The target was a DUF779 domain-containing protein.

Target sequence: MTRSLPADVLDVLDTVLRRDNPVHRALRRQVPHLKICNRCACGCGTAFFELDTTAVERVASAGSRTVVAADAQLYTDEGECVGEVLVFTHDGYLSWLEVCSLSDEVEVTLSAARRWLQSNMDADN

Starting minibinder sequence: MRTIEMDGFRVDYEVDGDTIYLYVYDEDGEQVLYSEIYVEGGVEEEELSDPEVLAMALHNVNHAIRKVKNKELRERYKSVFMQLRRALLN

Predicted complex (target, then binder):
Amino acid sequence: MTRSLPADVLDVLDTVLRRDNPVHRALRRQVPHLKICNRCACGCGTAFFELDTTAVERVASAGSRTVVAADAQLYTDEGECVGEVLVFTHDGYLSWLEVCSLSDEVEVTLSAARRWLQSNMDADN
Amino acid sequence: MRTIEMDGFRVDYEVDGDTIYLYVYDEDGEQVLYSEIYVEGGVEEEELSDPEVLAMALHNVNHAIRKVKNKELRERYKSVFMQLRRALLN
Repeated sequence: MTRSLPADVLDVLDTVLRRDNPVHRALRRQVPHLKICNRCACGCGTAFFELDTTAVERVASAGSRTVVAADAQLYTDEGECVGEVLVFTHDGYLSWLEVCSLSDEVEVTLSAARRWLQSNMDADN
Repeated sequence: MRTIEMDGFRVDYEVDGDTIYLYVYDEDGEQVLYSEIYVEGGVEEEELSDPEVLAMALHNVNHAIRKVKNKELRERYKSVFMQLRRALLN
């Protein structure tokens, strides 16, 4: 069974939603209920979610619209900003994780983003 | 056809059956993207909110950035991406 989130998706979501604020706390409560319904065919790692909306509360701040609820810039070990990840919600529920590349040279994937986000977080401490 | 026009971009879209036709223009009025987006089960034009359309535009521009070989065109796509991103982060 492949019901649980892939590790790269889970780790990135946990990192990007780690802020101690009401919106991120509410969204983190949704994460255990997520399932992947689709991924971008290009291999970048962008992931689309579905969830049982009766199992968990909506985050009221978004209302009935699509919102970027969290973002993080991606820095290589050398300190170059090469892209970002964006966490989208729809109607107050986690909807998808977009992996964005702004680099001509470096391949930006969710696997790379997972590693860079963890490395950047360790350096900031 | 409906239009979302903001500082730095314009997005035109229409729905025909189960397909959304999406046109993205830069601040100079040049078309940078055309996409056909299939929605299983179909969608009514009235069901699409401005943020929802802008998010679709952003996703498709992001995908185009990864595929385009021409550096000048890629920079135009990146510029429109940043403007769409700003609108959605409002």

All structures and binding effects described here are model predictions, and experiments might show something different.

## Trial 1: F81V

F81, in the binder's second helix, rested against target C100 and L102. Replacing it with valine was predicted to be harmful. V81 made no consistent contact, probably because it was too short to reach the surface the ring had covered.

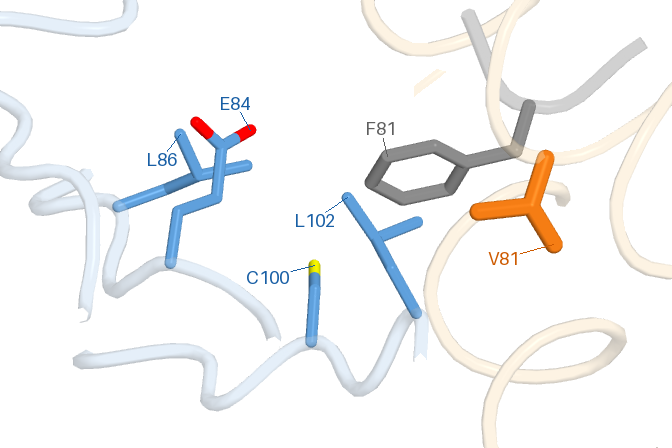
F81V near target E84, L86, C100 and L102, with the old side chain in gray, the new in orange and target residues in blue. Only one of the repeated predictions is pictured each time, with dashes for its possible hydrogen bonds; the text follows the consensus of the predictions, so the two can differ.

## Trial 2: E52H

In the binder's first helix, E52 only grazed target T66 and H90. Histidine here was predicted to be harmful. The binder shifted, with H52 meeting target F48 and hydrogen bonding to S95, while binder N62 lost its hydrogen bonds to target E98 and V99. The new contacts may not have repaid that loss.

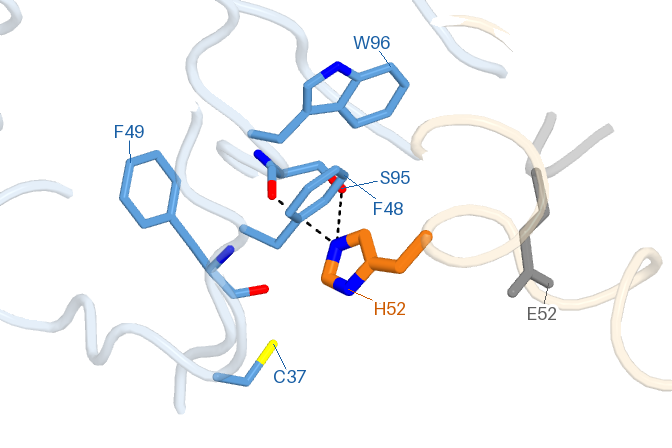
E52H near target F48, S95 and W96, with the old binder superimposed on the new pose.

## Trial 3: H59F

H59, in the binder's first helix, lay against target E98 and hydrogen bonded to it. Phenylalanine was predicted to be very helpful, and H59F entered the parent sequence. F59 gave up the hydrogen bond but stayed against E98 and reached target F48, suggesting that aromatic packing was worth more here than the polar interaction.

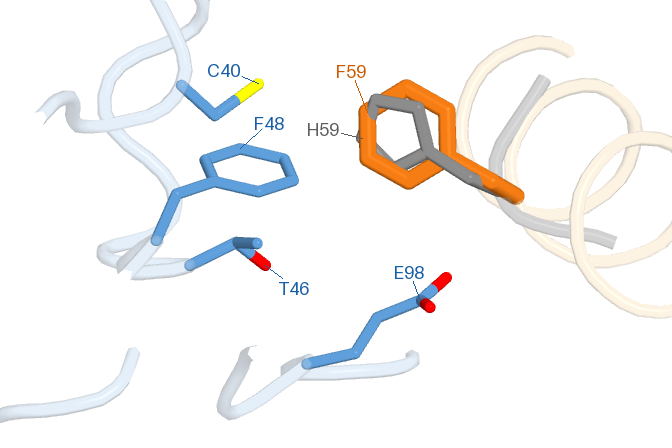
H59F beside target C40, T46, F48 and E98.

## Trial 4: E52Y

Tyrosine replaced binder E52, which lightly brushed target R65, T66 and H90. The substitution was predicted to be very harmful. Y52 kept only a marginal contact with T66, and the contacts did not explain so large an effect.

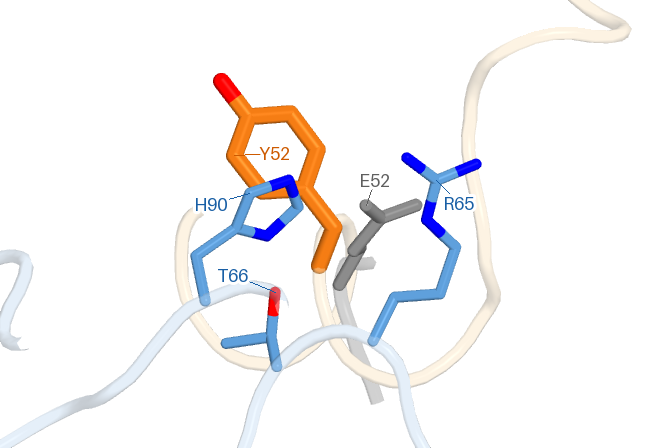
E52Y beside target R65, T66 and H90.

## Trial 5: P51Y, L58V and R66T

Three positions in the binder's first helix changed together. P51 had touched target T66, and L58 had skimmed target L86, F88 and E98. R66 had lain against target C44 and S101 and hydrogen bonded to the backbone of V99 and V108. The combination was predicted to be very harmful. The binder could not be placed reliably, and no single substitution could be blamed.

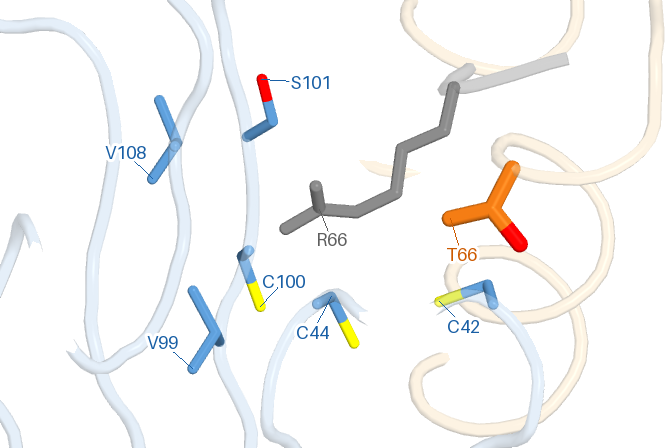
R66T with target C44, V99, S101 and V108.

## Trial 6: N62Y

N62, in the binder's first helix, hydrogen bonded to target E98 and the V99 backbone while touching C100. Tyrosine was predicted to be very harmful, leaving no dependable model of the complex. Its large ring probably could not fit where the compact amide had met both polar partners.

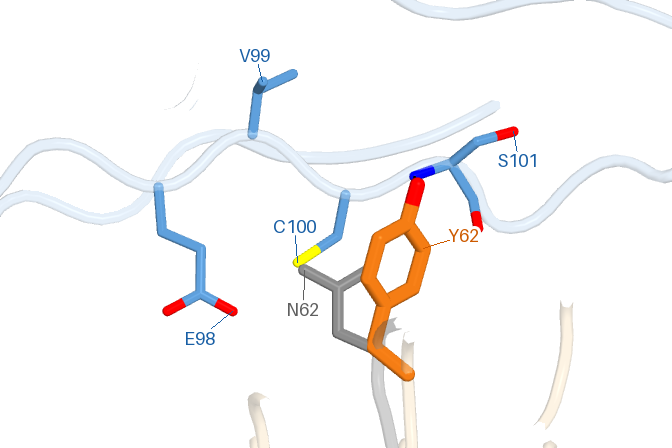
N62Y with target E98, V99, C100 and S101.

## Trial 7: P51S

Binder P51, in the first helix, sat against target T66. Serine was predicted to be helpful and joined F59 in the parent sequence. S51 kept the contact and added a hydrogen bond to the T66 backbone, a plausible source of the gain, since proline cannot donate one. Binder L88 also gained a backbone hydrogen bond with target V68, and binder N90 reached target V67, although contacts with target C44 and E84 were lost at binder R66 and F81, respectively.

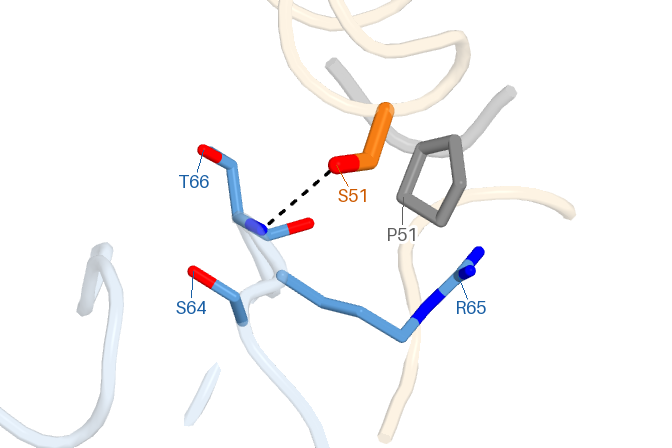
P51S beside target S64, R65 and T66.

## Trial 8: N90Q

The binder's last residue, N90, leaned on target V67. Lengthening it to glutamine was predicted to be harmless but brought no gain, so the parent sequence stood. Q90 made the same contact, as might be expected of a similar amide.

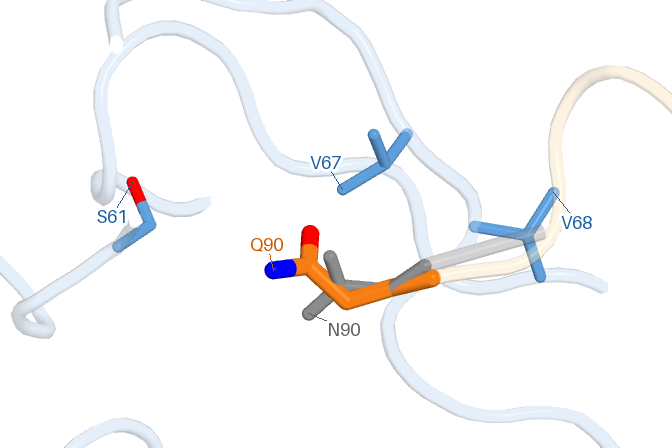
N90Q beside target S61, V67 and V68.

## Trial 9: L58V, K71I and R74A

Binder L58 had marginal contact with target L86, F88 and E98. In the binder's second helix, K71 grazed target D104 and R74 formed a salt bridge with it. Substituting all three was predicted to be very harmful. The new side chains made only faint contacts, the salt bridge disappeared, and binder L88 lost its bond to target V68. The lost charge pair may have mattered, but its share was not isolated.

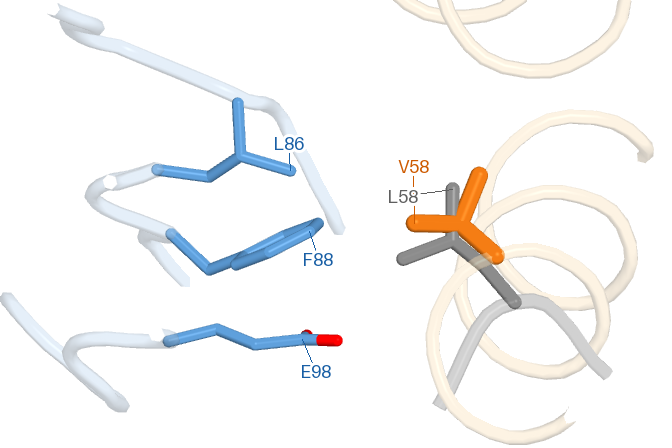
L58V beside target L86, F88 and E98.

## Trial 10: R66E

Binder R66 hydrogen bonded to the backbone of target V99 and V108 and rested on S101. Reversing its charge was predicted to be very harmful. E66 retained only the S101 contact, probably because a carboxylate cannot donate hydrogen bonds to backbone carbonyls as arginine can.

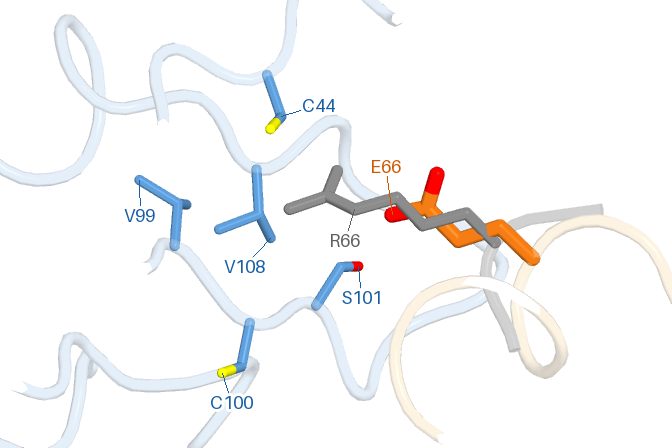
R66E beside target V99, S101 and V108.

## Trial 11: S51E, N62I and R74N

On the binder, S51 hydrogen bonded to target T66, N62 to target E98 and V99, and R74 paired with target D104. Together, their substitutions were predicted to be very harmful. No reliable binding arrangement emerged, perhaps because several polar attachments were disturbed at once.

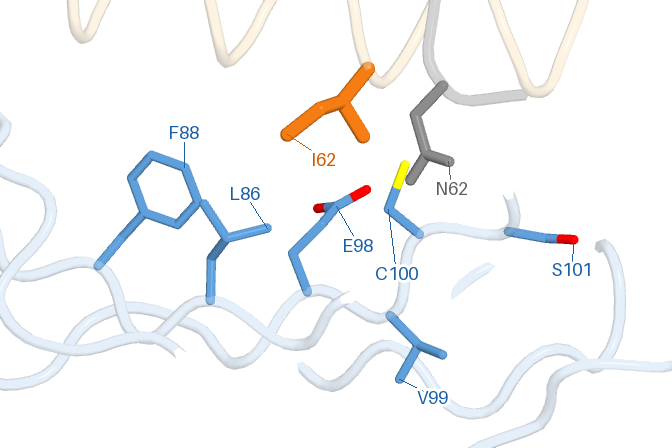
N62I with target E98, V99, C100 and S101.

## Trial 12: R85K

R85, in the binder's second helix, formed salt bridges with target D71 and E84. Lysine was predicted to be harmless, with no advantage, and the parent sequence was unchanged. K85 kept both bridges and also touched target L86, suggesting that either positive side chain suited this acidic pair.

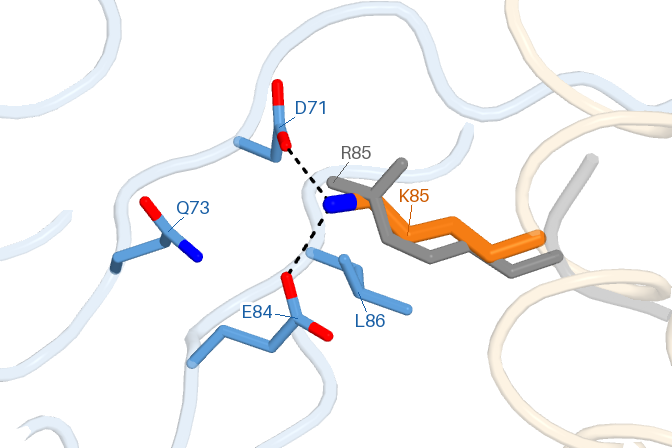
R85K beside target D71, Q73, E84 and L86.

## Trial 13: R66S

Serine replaced binder R66, the partner of target S101 and of the V99 and V108 backbone. This was predicted to be harmful. S66 had no persistent contact and was presumably too short. The penalty was smaller than for glutamate, possibly because serine brought no negative charge toward the carbonyls.

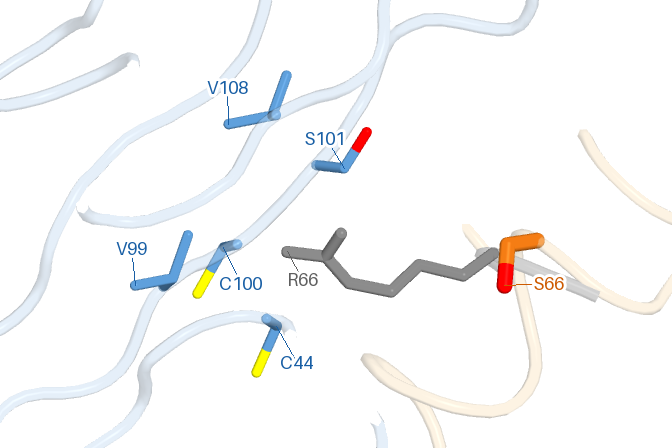
R66S beside target V99, S101 and V108.

## Trial 14: Y77L, R85K and N90Q

Binder Y77, in the second helix, had no stable target contact, while R85 bridged target D71 and E84 and binder N90 touched target V67. The three substitutions were predicted to be jointly helpful, and all entered the parent sequence. L77 likewise lacked a steady contact, K85 kept both bridges and lay against target D71, E84 and L86, and Q90 added a backbone hydrogen bond with target V68. Since R85K and N90Q had each been neutral alone, the gain may have come from Y77L or from the combination.

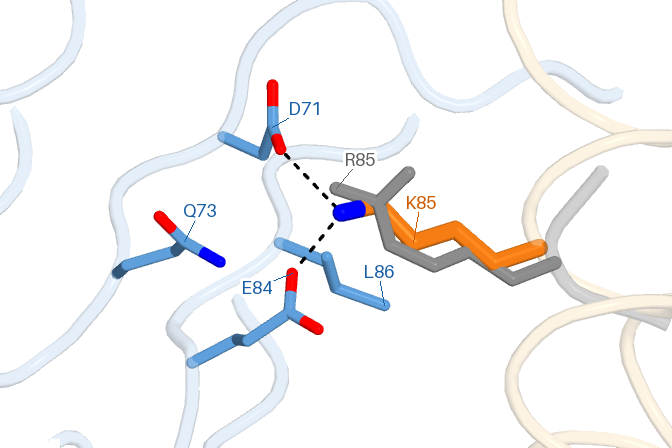
R85K with target D71, Q73, E84 and L86.

## Trial 15: E52K

Binder E52 now rested against target H90. A change to lysine was predicted to be harmless but was not retained. K52 merely brushed target T66, which suggested that neither the negative charge nor the H90 contact was essential in this parent sequence.

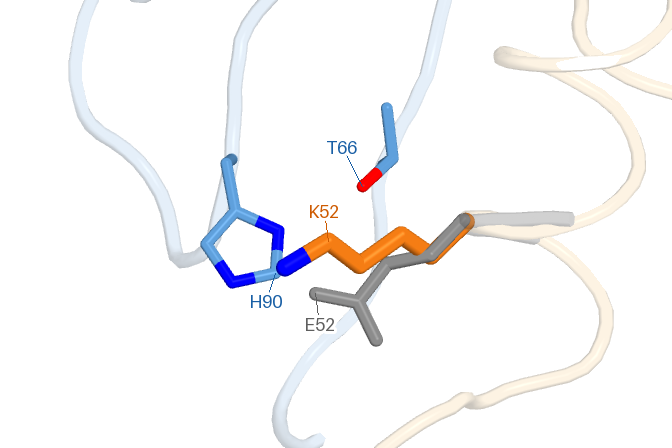
E52K beside target T66 and H90.

## Trial 16: E52Q

Glutamine removed the charge of binder E52, next to target H90. It was predicted to be harmless, without benefit, and was not kept. Q52 preserved the H90 contact, probably through its similar shape.

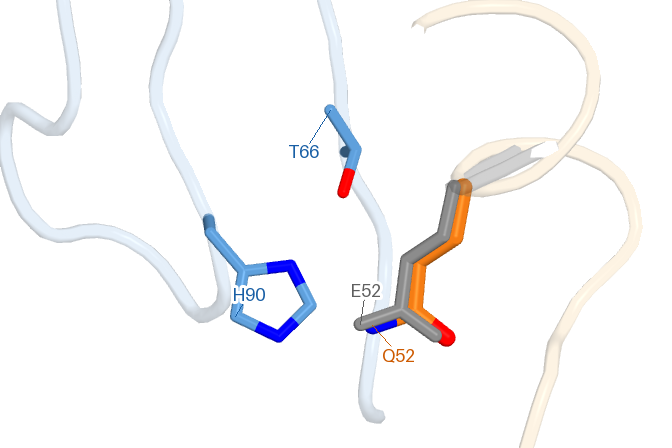
E52Q beside target T66 and H90.

## Trial 17: N62F

Phenylalanine replaced binder N62, which still bonded to target E98 and V99 and touched C100. The prediction was that this would be very harmful, and the binder's placement became uncertain. As with tyrosine, a bulky ring seemed unable to stand in for the small amide.

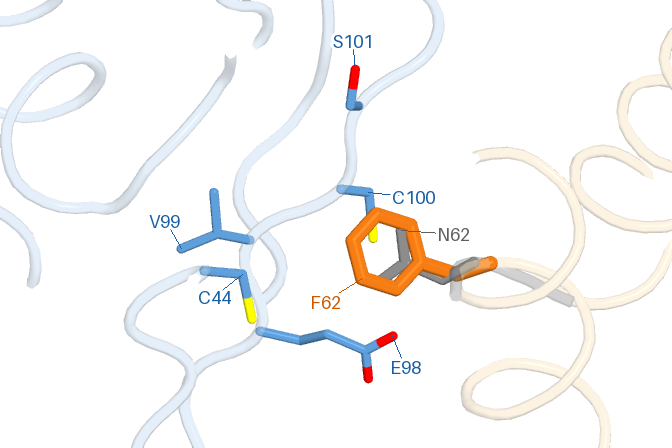
N62F with target E98, V99, C100 and S101.

## Trial 18: L88M

L88, at the end of the binder's second helix, shared a backbone hydrogen bond with target V68. Methionine was predicted to be harmless but was not adopted. M88 kept that bond, which needs no particular side chain, and its added contacts with target T66 and F88 brought no evident benefit.

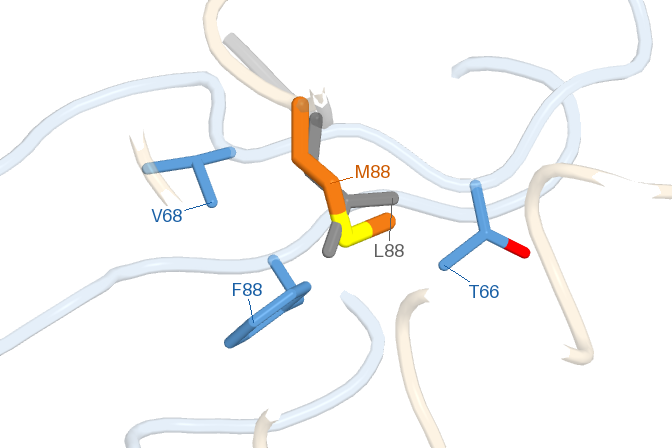
L88M beside target T66, V68 and F88.

## Trial 19: E52W

Tryptophan replaced binder E52, which touched target H90. The substitution was predicted to be harmless, and the parent sequence stood. W52 only skimmed target T66, while binder A55 and M56 gained contacts with target F88 and W96, respectively. Bulk alone therefore seemed unlikely to explain the penalties for histidine and tyrosine, which arose in earlier parent sequences.

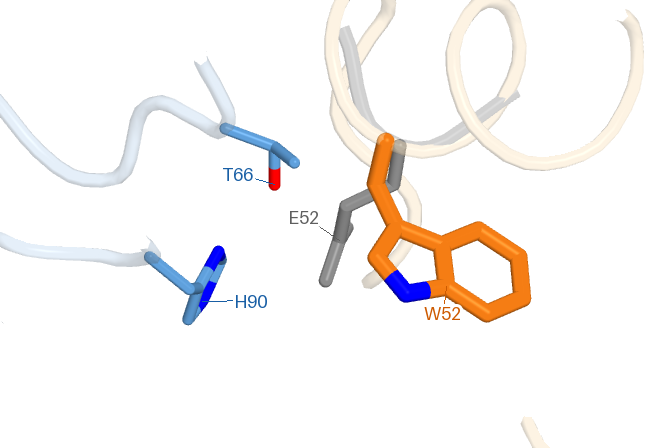
E52W beside target T66 and H90.

## The best design and the target's preferences

The best design came from trial 14 and carried P51S, H59F, Y77L, R85K and N90Q. It was predicted to bind far better than the start, with a confidently modelled interface.

Final sequence: MRTIEMDGFRVDYEVDGDTIYLYVYDEDGEQVLYSEIYVEGGVEEEELSDSEVLAMALFNVNHAIRKVKNKELRERLKSVFMQLKRALLQ

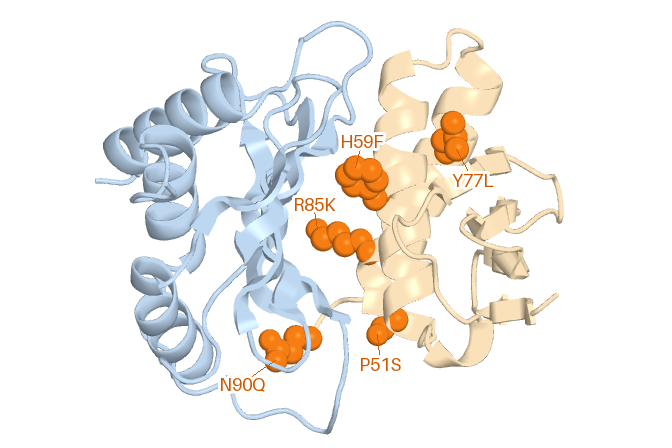
The final complex, with the target in pale blue, the binder in pale orange and side chains that differ from the start as orange spheres.

In the binder's first helix, the predictions favored serine at 51 to bond with the target T66 backbone, and phenylalanine at 59 against target F48 and E98. They also favored a compact amide at 62 for target E98 and V99, and the long donor side chain of arginine at 66 for the target backbone at V99 and V108.

In the second helix, they favored a large hydrophobic ring at 81 over target C100 and L102, and either lysine or arginine at 85 facing target D71 and E84. Binder R74 and K78 supplied positive charge near target D104, although neither was tested alone. Binder positions 88 and 90 held target V68 through their backbones and tolerated conservative changes.

The predictions argued against aromatic rings at binder position 62, short or acidic residues at 66, and a small side chain at 81. Position 52 offered no gain from any replacement tried, and histidine and tyrosine there were disfavored.